Client: The target is the bacterial toxin ParE1/3/4, with this sequence: MQVKWLKKALQNLDAEAEYIAEKDPAAARTVVQRIVNSISLLPETPTLGRPGRIPGTRELIVVDTRYIVPYRVRPRLRRIEILRIFHSSRRPPNRW

The starting nanobody, numbered sequentially along its chain, is: QVQLVESGGGLVQAGDSLRLSCAASGLTDDILAMGWFRQAPGREREFVASILAGGSYTYGTDSVKGRFAISRDNAKNTMYLQMNSLKPEDTAVYYCAARDISSSTEEYDYWGQGTQVTVSS

Modelled complex:
Amino acid sequence: MQVKWLKKALQNLDAEAEYIAEKDPAAARTVVQRIVNSISLLPETPTLGRPGRIPGTRELIVVDTRYIVPYRVRPRLRRIEILRIFHSSRRPPNRW
Amino acid sequence: QVQLVESGGGLVQAGDSLRLSCAASGLTDDILAMGWFRQAPGREREFVASILAGGSYTYGTDSVKGRFAISRDNAKNTMYLQMNSLKPEDTAVYYCAARDISSSTEEYDYWGQGTQVTVSS
């Protein structure tokens, strides 16, 4: 099963890494590695994340960080789509 | 197919600058990051700097911080390493590398052939 990051998710990762690095460059590298490593588990375990706030999506909680990764499983396409990356301290939106 | 070709290496004196280029072809939306590594004779290959696919976040190892700058020109599919205040200990073969977004490892998946940088005192 293949992982595909949407352009917005790549932009989110880049922006979050840059934000962290302004305050703690070493932490930025660690957080990036943890997010990417957690996402890499999804091909073997697509249901690892919990059911998401938006129907048809799931949310992966990145261990030892405050980041959440909304994603979507496309079984017929054998694909997992990474939709966003966001910090859990943000207030939950009513809609994405 | 992803192919990476380095250029810009050469022989220079301590204190000089060089700009390495990495021309990339066959890049897909599946690339998460690109980076520079180097290998001196008799030593293990070591990480130098990386840039995420978004083009804003960069990270460089402590030994080159403040002297080397990584950048990427997406329109040209080219990554650069600007090397300033070069020292003899920077002498190495420099490799550009790319990491696939779907890779299950933290290792880089694609590698160039390398370009020699030699810094004399």

Consultant: All the structures and binding effects here come from computational prediction, not from laboratory measurement.

Client: The first design changes the binder's G to S at position 54 in CDR2 and S to T at position 104 in CDR3. The old residues only graze target D14 and S40, respectively. Is the interaction likely to be reinforced?

Consultant: No, it is likely to be badly undermined, and no reliable binding pose emerges. Both replacements add bulk where room may be limited, but their effects cannot be separated.

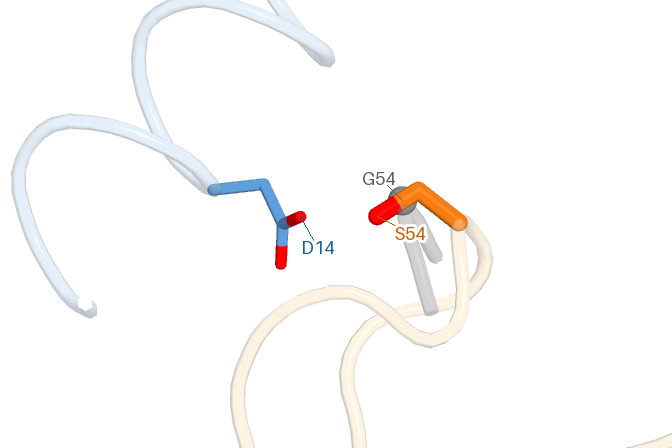
G to S at position 54 near target D14, overlaid on the earlier design's pose, with the old side chain gray, the new one orange and target residues blue. In every panel, a dashed line is a polar contact in that particular model; only those that persist from model to model count as bonds in the text.

Client: In CDR3, R99 brushes target V36, and I101 rests against target W5 and L10. Do R to H at position 99 and I to Y at position 101 compromise recognition?

Consultant: Yes, predicted recognition is compromised, and the pose becomes uncertain. Tyrosine may be too large for that hydrophobic patch, though losing the arginine could also matter. The starting design remains the current lead.

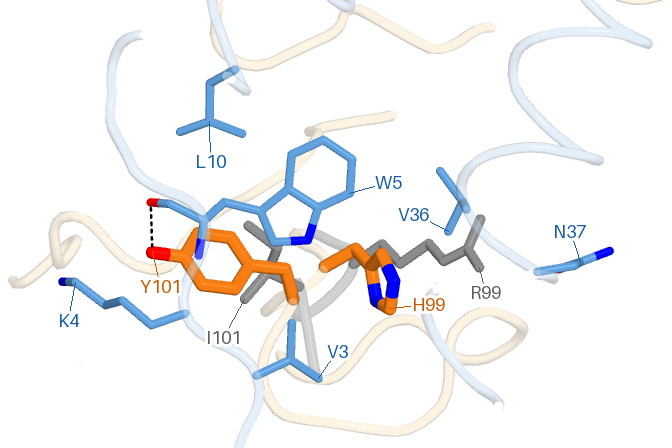
R to H at position 99 and I to Y at position 101, with target W5, L10 and V36.

Client: Identify the impact of A to E at position 33 in CDR1 with Y to V at position 59 in CDR2. A33 has no stable contact, while Y59 lies against target R29 and hydrogen-bonds to it.

Consultant: Predicted binding strength increases greatly, making this the current lead. Binder E33 forms a salt bridge with R29, which V59 hardly reaches. Binder R99 gains a hydrogen bond to target Q33, although it also sits near the like charge of R29. An acidic partner plausibly suits R29 better than tyrosine does, but either replacement may contribute.

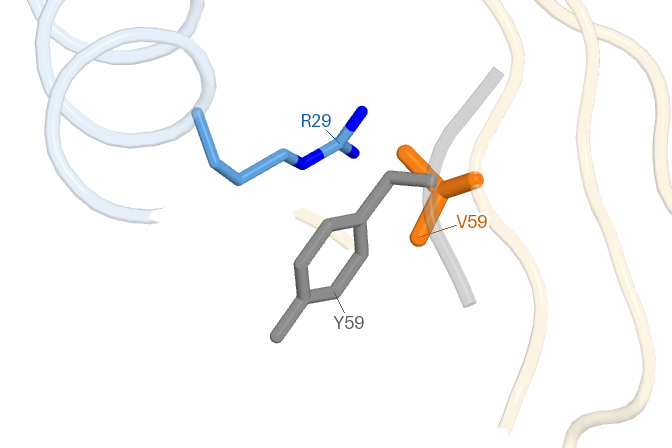
Y to V at position 59, beside target R29.

Client: In the current lead, I101 leans on target W5. Is the interaction likely to be reinforced by I to V at position 101?

Consultant: Yes, likely reinforced, and this becomes the current lead. Valine keeps the W5 contact with one carbon fewer. The contacts don't explain the gain, though a shorter side chain may fit more easily.

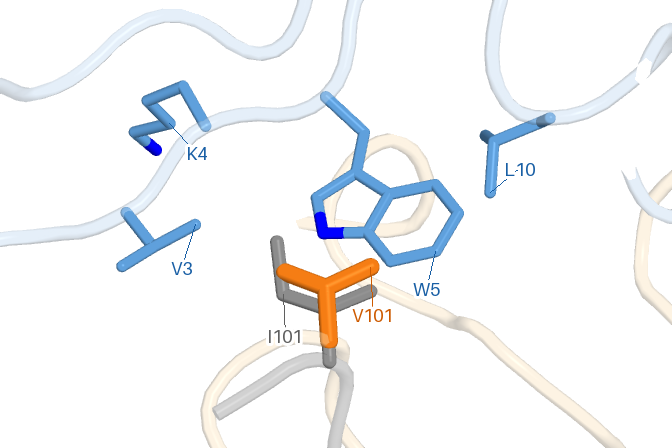
I to V at position 101, with target W5 and L10.

Client: S50 in CDR2 just skims target R29. Does S to R at position 50 compromise recognition?

Consultant: Yes, predicted recognition suffers severely. The new arginine presses against R29, putting two positive charges together. Repulsion and crowding are the likely costs.

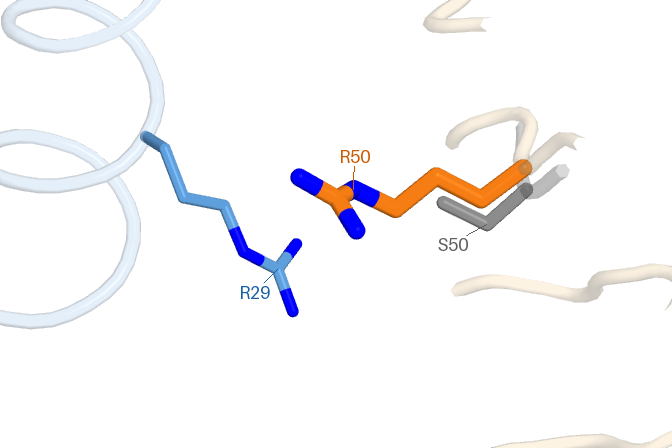
S to R at position 50, beside target R29.

Client: L52 in CDR2 sits against target L13. E106 in CDR3 forms a salt bridge with target R29 and both touches and hydrogen-bonds to target Q33. What is the impact of L to V at position 52 with E to L at position 106?

Consultant: Predicted binding strength falls sharply, with no dependable pose. Valine may fall short of L13, and leucine cannot supply the glutamate's polar bonds. Either loss could be responsible.

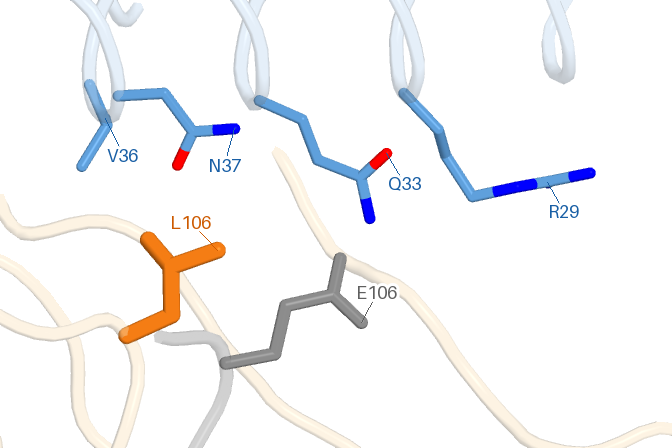
E to L at position 106, with target R29 and Q33.

Client: V101 contacts target W5. Is V to W at position 101 likely to reinforce the interaction?

Consultant: No, it is likely to undermine it considerably. The tryptophan touches target V3 and W5 and hydrogen-bonds to the V3 backbone, while CDR2 gains contacts with target D14. However, binder D30 loses its salt bridge to target K4, binder L32 leaves W5, and binder E106 loses its hydrogen bond to target Q33. The large ring seems to push its neighbors out of place.

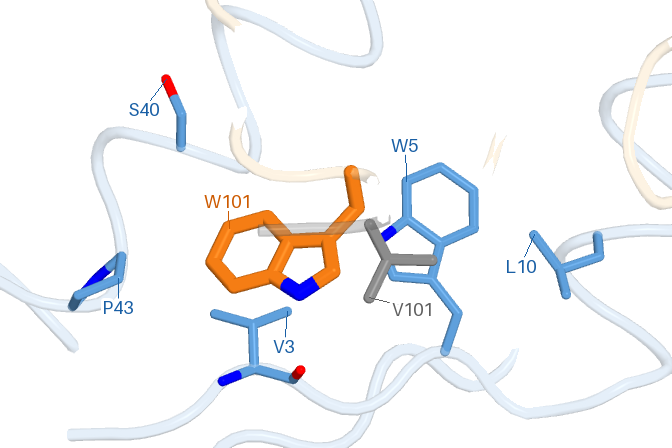
V to W at position 101, with target V3, W5 and L10.

Client: Does S to G at position 50 compromise recognition, given the serine's faint contact with target R29?

Consultant: Yes, heavily, according to the prediction. Glycine makes no lasting target contact, but so small a loss hardly explains the result. Since arginine also fares badly, serine may be the right size to support the binder's own structure here.

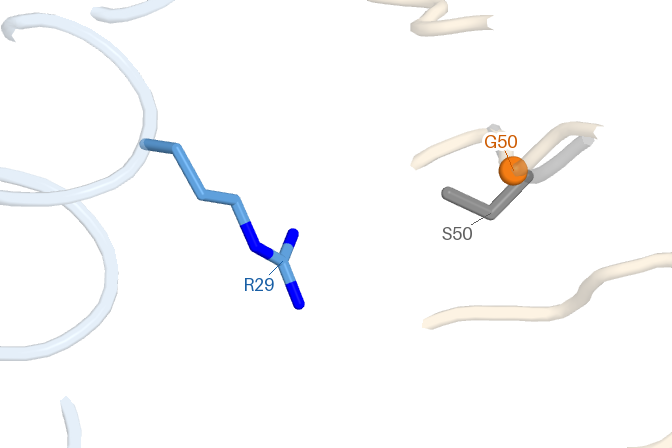
S to G at position 50, near target R29.

Client: Binder E33 has a salt bridge to target R29. Identify the impact of E to A at position 33.

Consultant: Predicted binding strength decreases. The bridge disappears, and that apparently outweighs binder V59 settling against R29 and binder R99 no longer sitting near its charge. This reversal isolates the glutamate and supports its share in the earlier gain, so E33 stays.

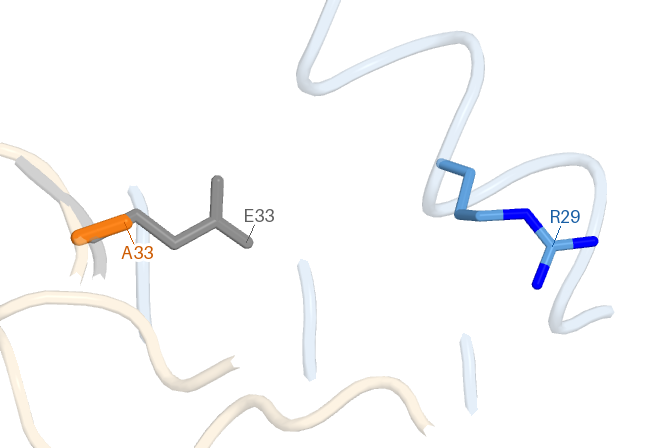
E to A at position 33, near target R29.

Client: In CDR2, S56 and Y57 both make backbone hydrogen bonds to target D14. S56 adds a side-chain bond to it, and Y57 covers target A17, A21 and A28. Are S to T at position 56 and Y to W at position 57 likely to reinforce the interaction?

Consultant: No, they likely undermine it. The backbone bonds survive and W57 also reaches target E18, but T56 lacks the side-chain bond. Despite some new contacts elsewhere, binder L32 leaves target W5 and binder E106 loses its hydrogen bond to target Q33. The bulkier pair may shift how the binder sits.

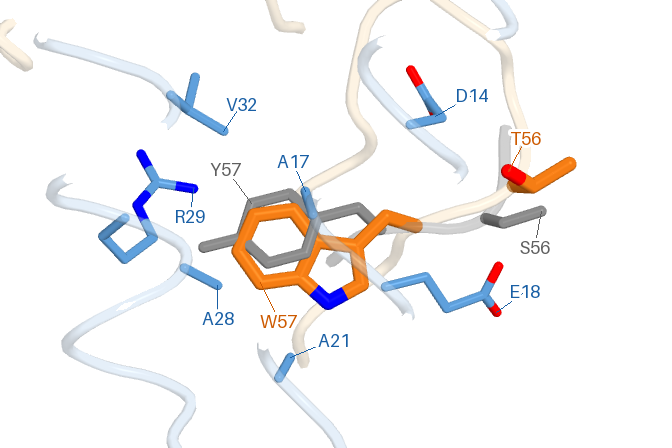
S to T at position 56 and Y to W at position 57, with target D14, A17, E18, A21 and A28.

Client: Do E to F at position 33 and Y to F at position 57 compromise recognition? Binder E33 pairs with target R29, while Y57 bonds to target D14 and covers the same three alanines.

Consultant: Yes, predicted recognition is much poorer. F33 rests on target V32, and F57 keeps the tyrosine's contacts while adding target R29 and V32. But the E33 salt bridge is gone, as is the one between binder D30 and target K4. Extra hydrophobic contact seems a poor exchange for charge pairing, though the missing tyrosine hydroxyl may also count.

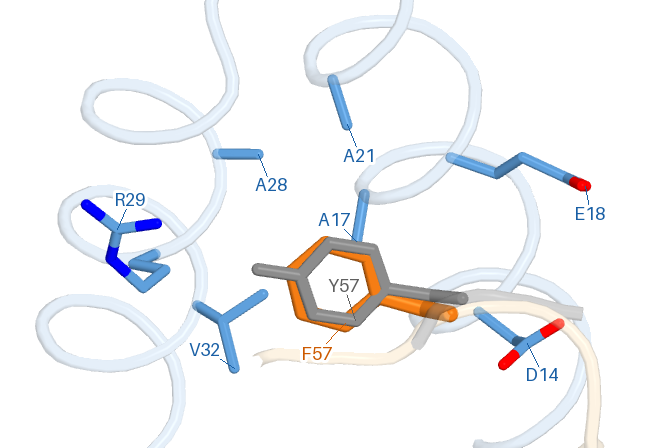
Y to F at position 57, with target D14, A17, A21, A28, R29 and V32.

Client: G54 lightly touches target L10 and D14, and V101 sits on target W5. What is the impact of G to P at position 54 with V to T at position 101?

Consultant: Predicted binding strength increases, and this becomes the current lead. Proline nestles against L10 and D14, while threonine keeps the W5 contact. Binder A53 leaves L10, but binder L52 now meets D14, and binder S56 and Y57 reach target E18. Proline may stiffen CDR2 in a useful shape, and threonine is about valine's size, but neither earns the credit alone.

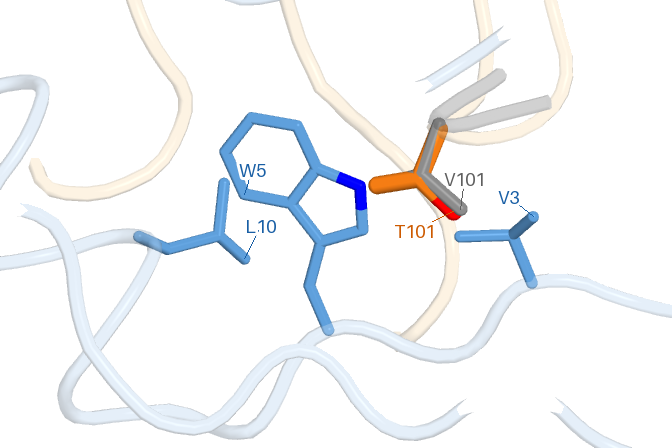
V to T at position 101, with target V3, W5 and L10.

Client: With P54 against target L10 and D14, and T101 against target W5, are P to V at position 54 and T to I at position 101 likely to reinforce the interaction?

Consultant: No, they likely undermine it severely, leaving no trustworthy pose. Valine lacks proline's backbone constraint, and isoleucine has already fared worse than a smaller residue at 101. Both could contribute.

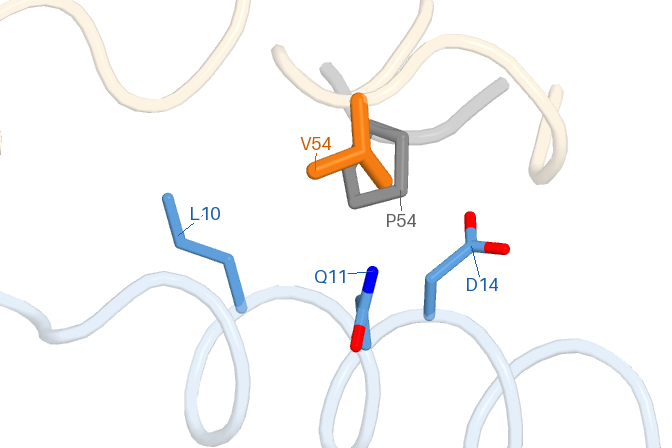
P to V at position 54, with target L10, Q11 and D14.

Client: Binder L32 in CDR1 lies against target W5 and V36, and P54 against target L10 and D14. Do L to K at position 32 and P to R at position 54 compromise recognition?

Consultant: Yes, predicted recognition drops steeply, and the pose is unresolved. Both replacements bring long, charged side chains to a largely hydrophobic patch, where burying them is probably costly.

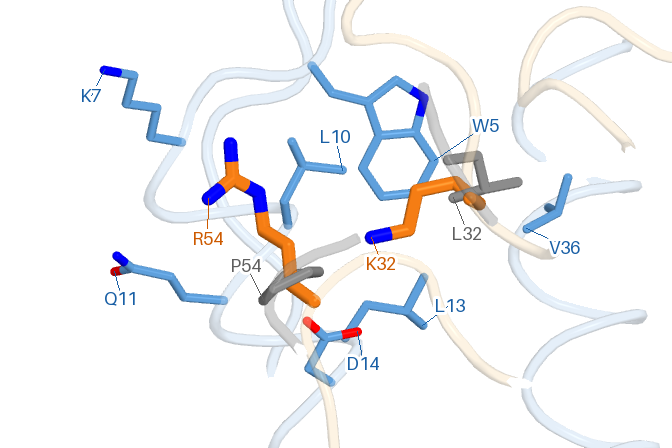
L to K at position 32 and P to R at position 54, with target W5, L10, D14 and V36.

Client: D30 in CDR1 forms a salt bridge with target K4, and E106 now just rests on target Q33. Identify the impact of D to W at position 30 with E to T at position 106.

Consultant: Predicted binding strength is essentially unaffected, so the current lead stands. W30 spreads over target Q2, V3, K4 and R79, and binder T101 gains a hydrogen bond to the V3 backbone, while T106 has no steady contact. New contacts may roughly offset the lost ones.

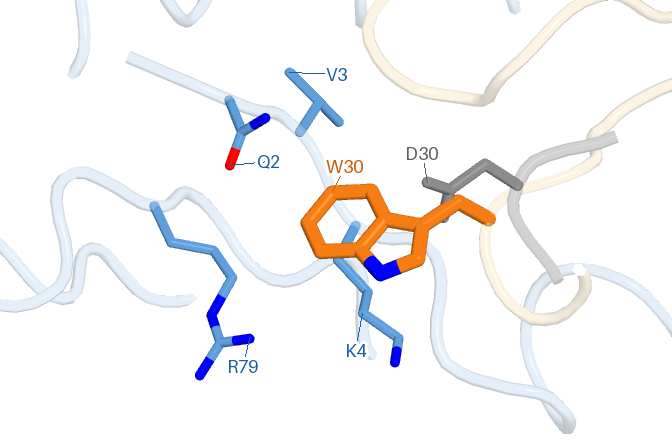
D to W at position 30, with target Q2, V3, K4 and R79.

Client: Are L to I at position 32 and S to K at position 56 likely to reinforce the interaction? Binder L32 contacts target W5 and V36, while S56 bonds twice to target D14 and touches target E18.

Consultant: No, they likely weaken it greatly. I32 keeps the leucine's partners and adds target L10. K56 lies along D14 and E18, keeping the backbone bond but losing the side-chain bond and forming no salt bridge. Binder Y57 also leaves E18, and binder E106 leaves target Q33. The lost bond or isoleucine's different branching may matter, though the size of the drop is hard to explain.

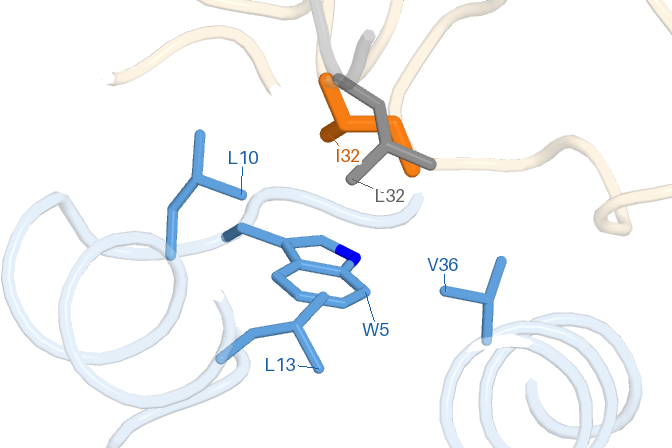
L to I at position 32, with target W5, L10, L13 and V36.

Client: Does S to R at position 56 compromise recognition, starting from those same serine contacts with target D14 and E18?

Consultant: No, predicted recognition is about the same, and the current lead keeps its serine. Arginine retains the backbone bond and loses the side-chain bond to D14, but forms a salt bridge with E18. Binder G55 also adds a backbone bond to D14. These gains probably balance the loss.

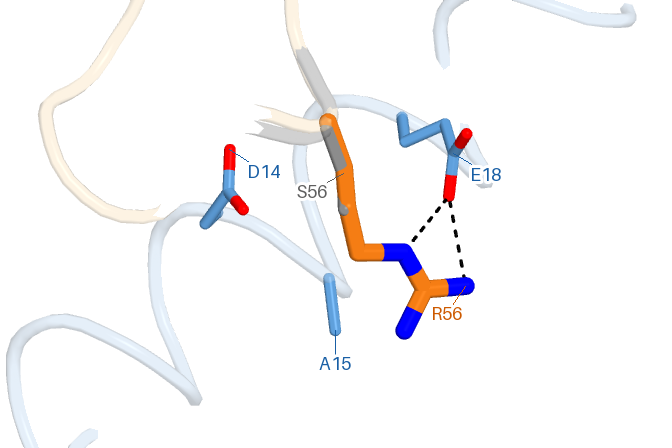
S to R at position 56, with target D14 and E18.

Client: What is the impact of S to F at position 56, again replacing the serine beside target D14 and E18?

Consultant: Predicted binding strength decreases. The ring lies against both acids and the backbone bond holds, but nothing replaces the hydroxyl's bond to D14. This acidic spot appears to prefer a side chain that makes a polar bond with it.

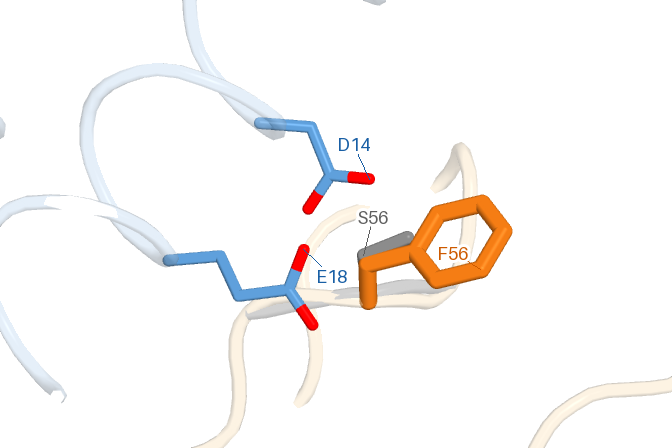
S to F at position 56, with target D14 and E18.

Client: L52 sits against target L13 and D14, and S104 only brushes target N37 and S40. Are L to M at position 52 and S to Q at position 104 likely to reinforce the interaction?

Consultant: No, they likely undermine it substantially. M52 extends to target V32, while Q104 meets S40 and makes a backbone hydrogen bond with target Q33. Yet binder L32 loses both target W5 and V36, and binder D30 loses its bridge to target K4. The longer side chains may lever CDR1 away.

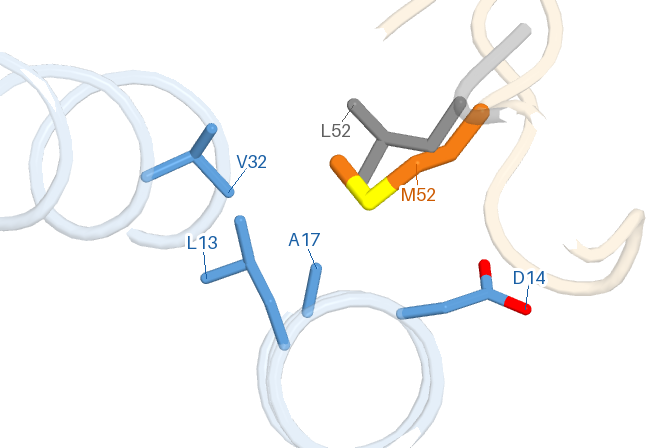
L to M at position 52, with target L13, D14, A17 and V32.

Client: Which design comes out best, and what does this target want from a binder?

Consultant: The best is the current lead, carrying E33, P54, V59 and T101. It has a confidently modelled interface and far better predicted binding than the start. Its sequence is: QVQLVESGGGLVQAGDSLRLSCAASGLTDDILEMGWFRQAPGREREFVASILAPGSYTVGTDSVKGRFAISRDNAKNTMYLQMNSLKPEDTAVYYCAARDTSSSTEEYDYWGQGTQVTVSS

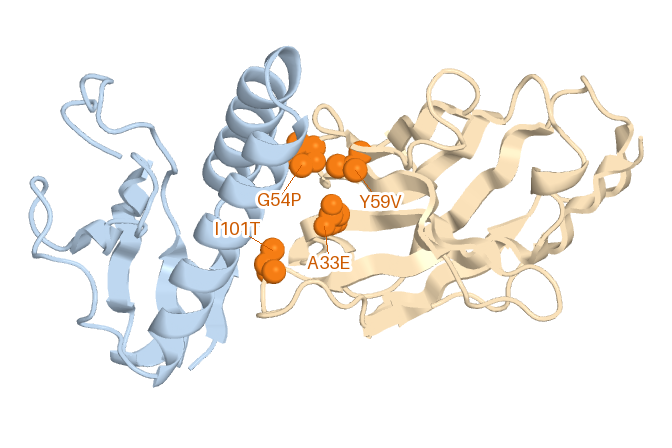
The whole final complex, with the target pale blue, the binder pale orange and side chains that differ from the start as orange spheres.

Consultant: The predictions favor compact side chains against the target's hydrophobic patch: leucine at binder position 32 for target W5 and V36, leucine at 52 for target L13, proline at 54 for target L10, and threonine or valine at 101 for W5. Proline and threonine are supported only as a pair.

On the target helix bearing D14 and E18, they favor backbone hydrogen bonds to D14 from binder positions 56 and 57. Position 56 takes serine or arginine, and tyrosine at 57 covers target A17, A21 and A28.

Near target R29, they favor glutamate at binder position 33, although its salt bridge is not among the final model's steady contacts, and serine at 50. Binder D30 and E106, which meet target K4 and Q33, seem more negotiable.

The predictions disfavor arginine or glycine at 50, a large ring at 101 and phenylalanine at 56. Paired replacements also caution against charges on the hydrophobic patch, and against added bulk that gains local contacts while pulling binder L32 off target W5.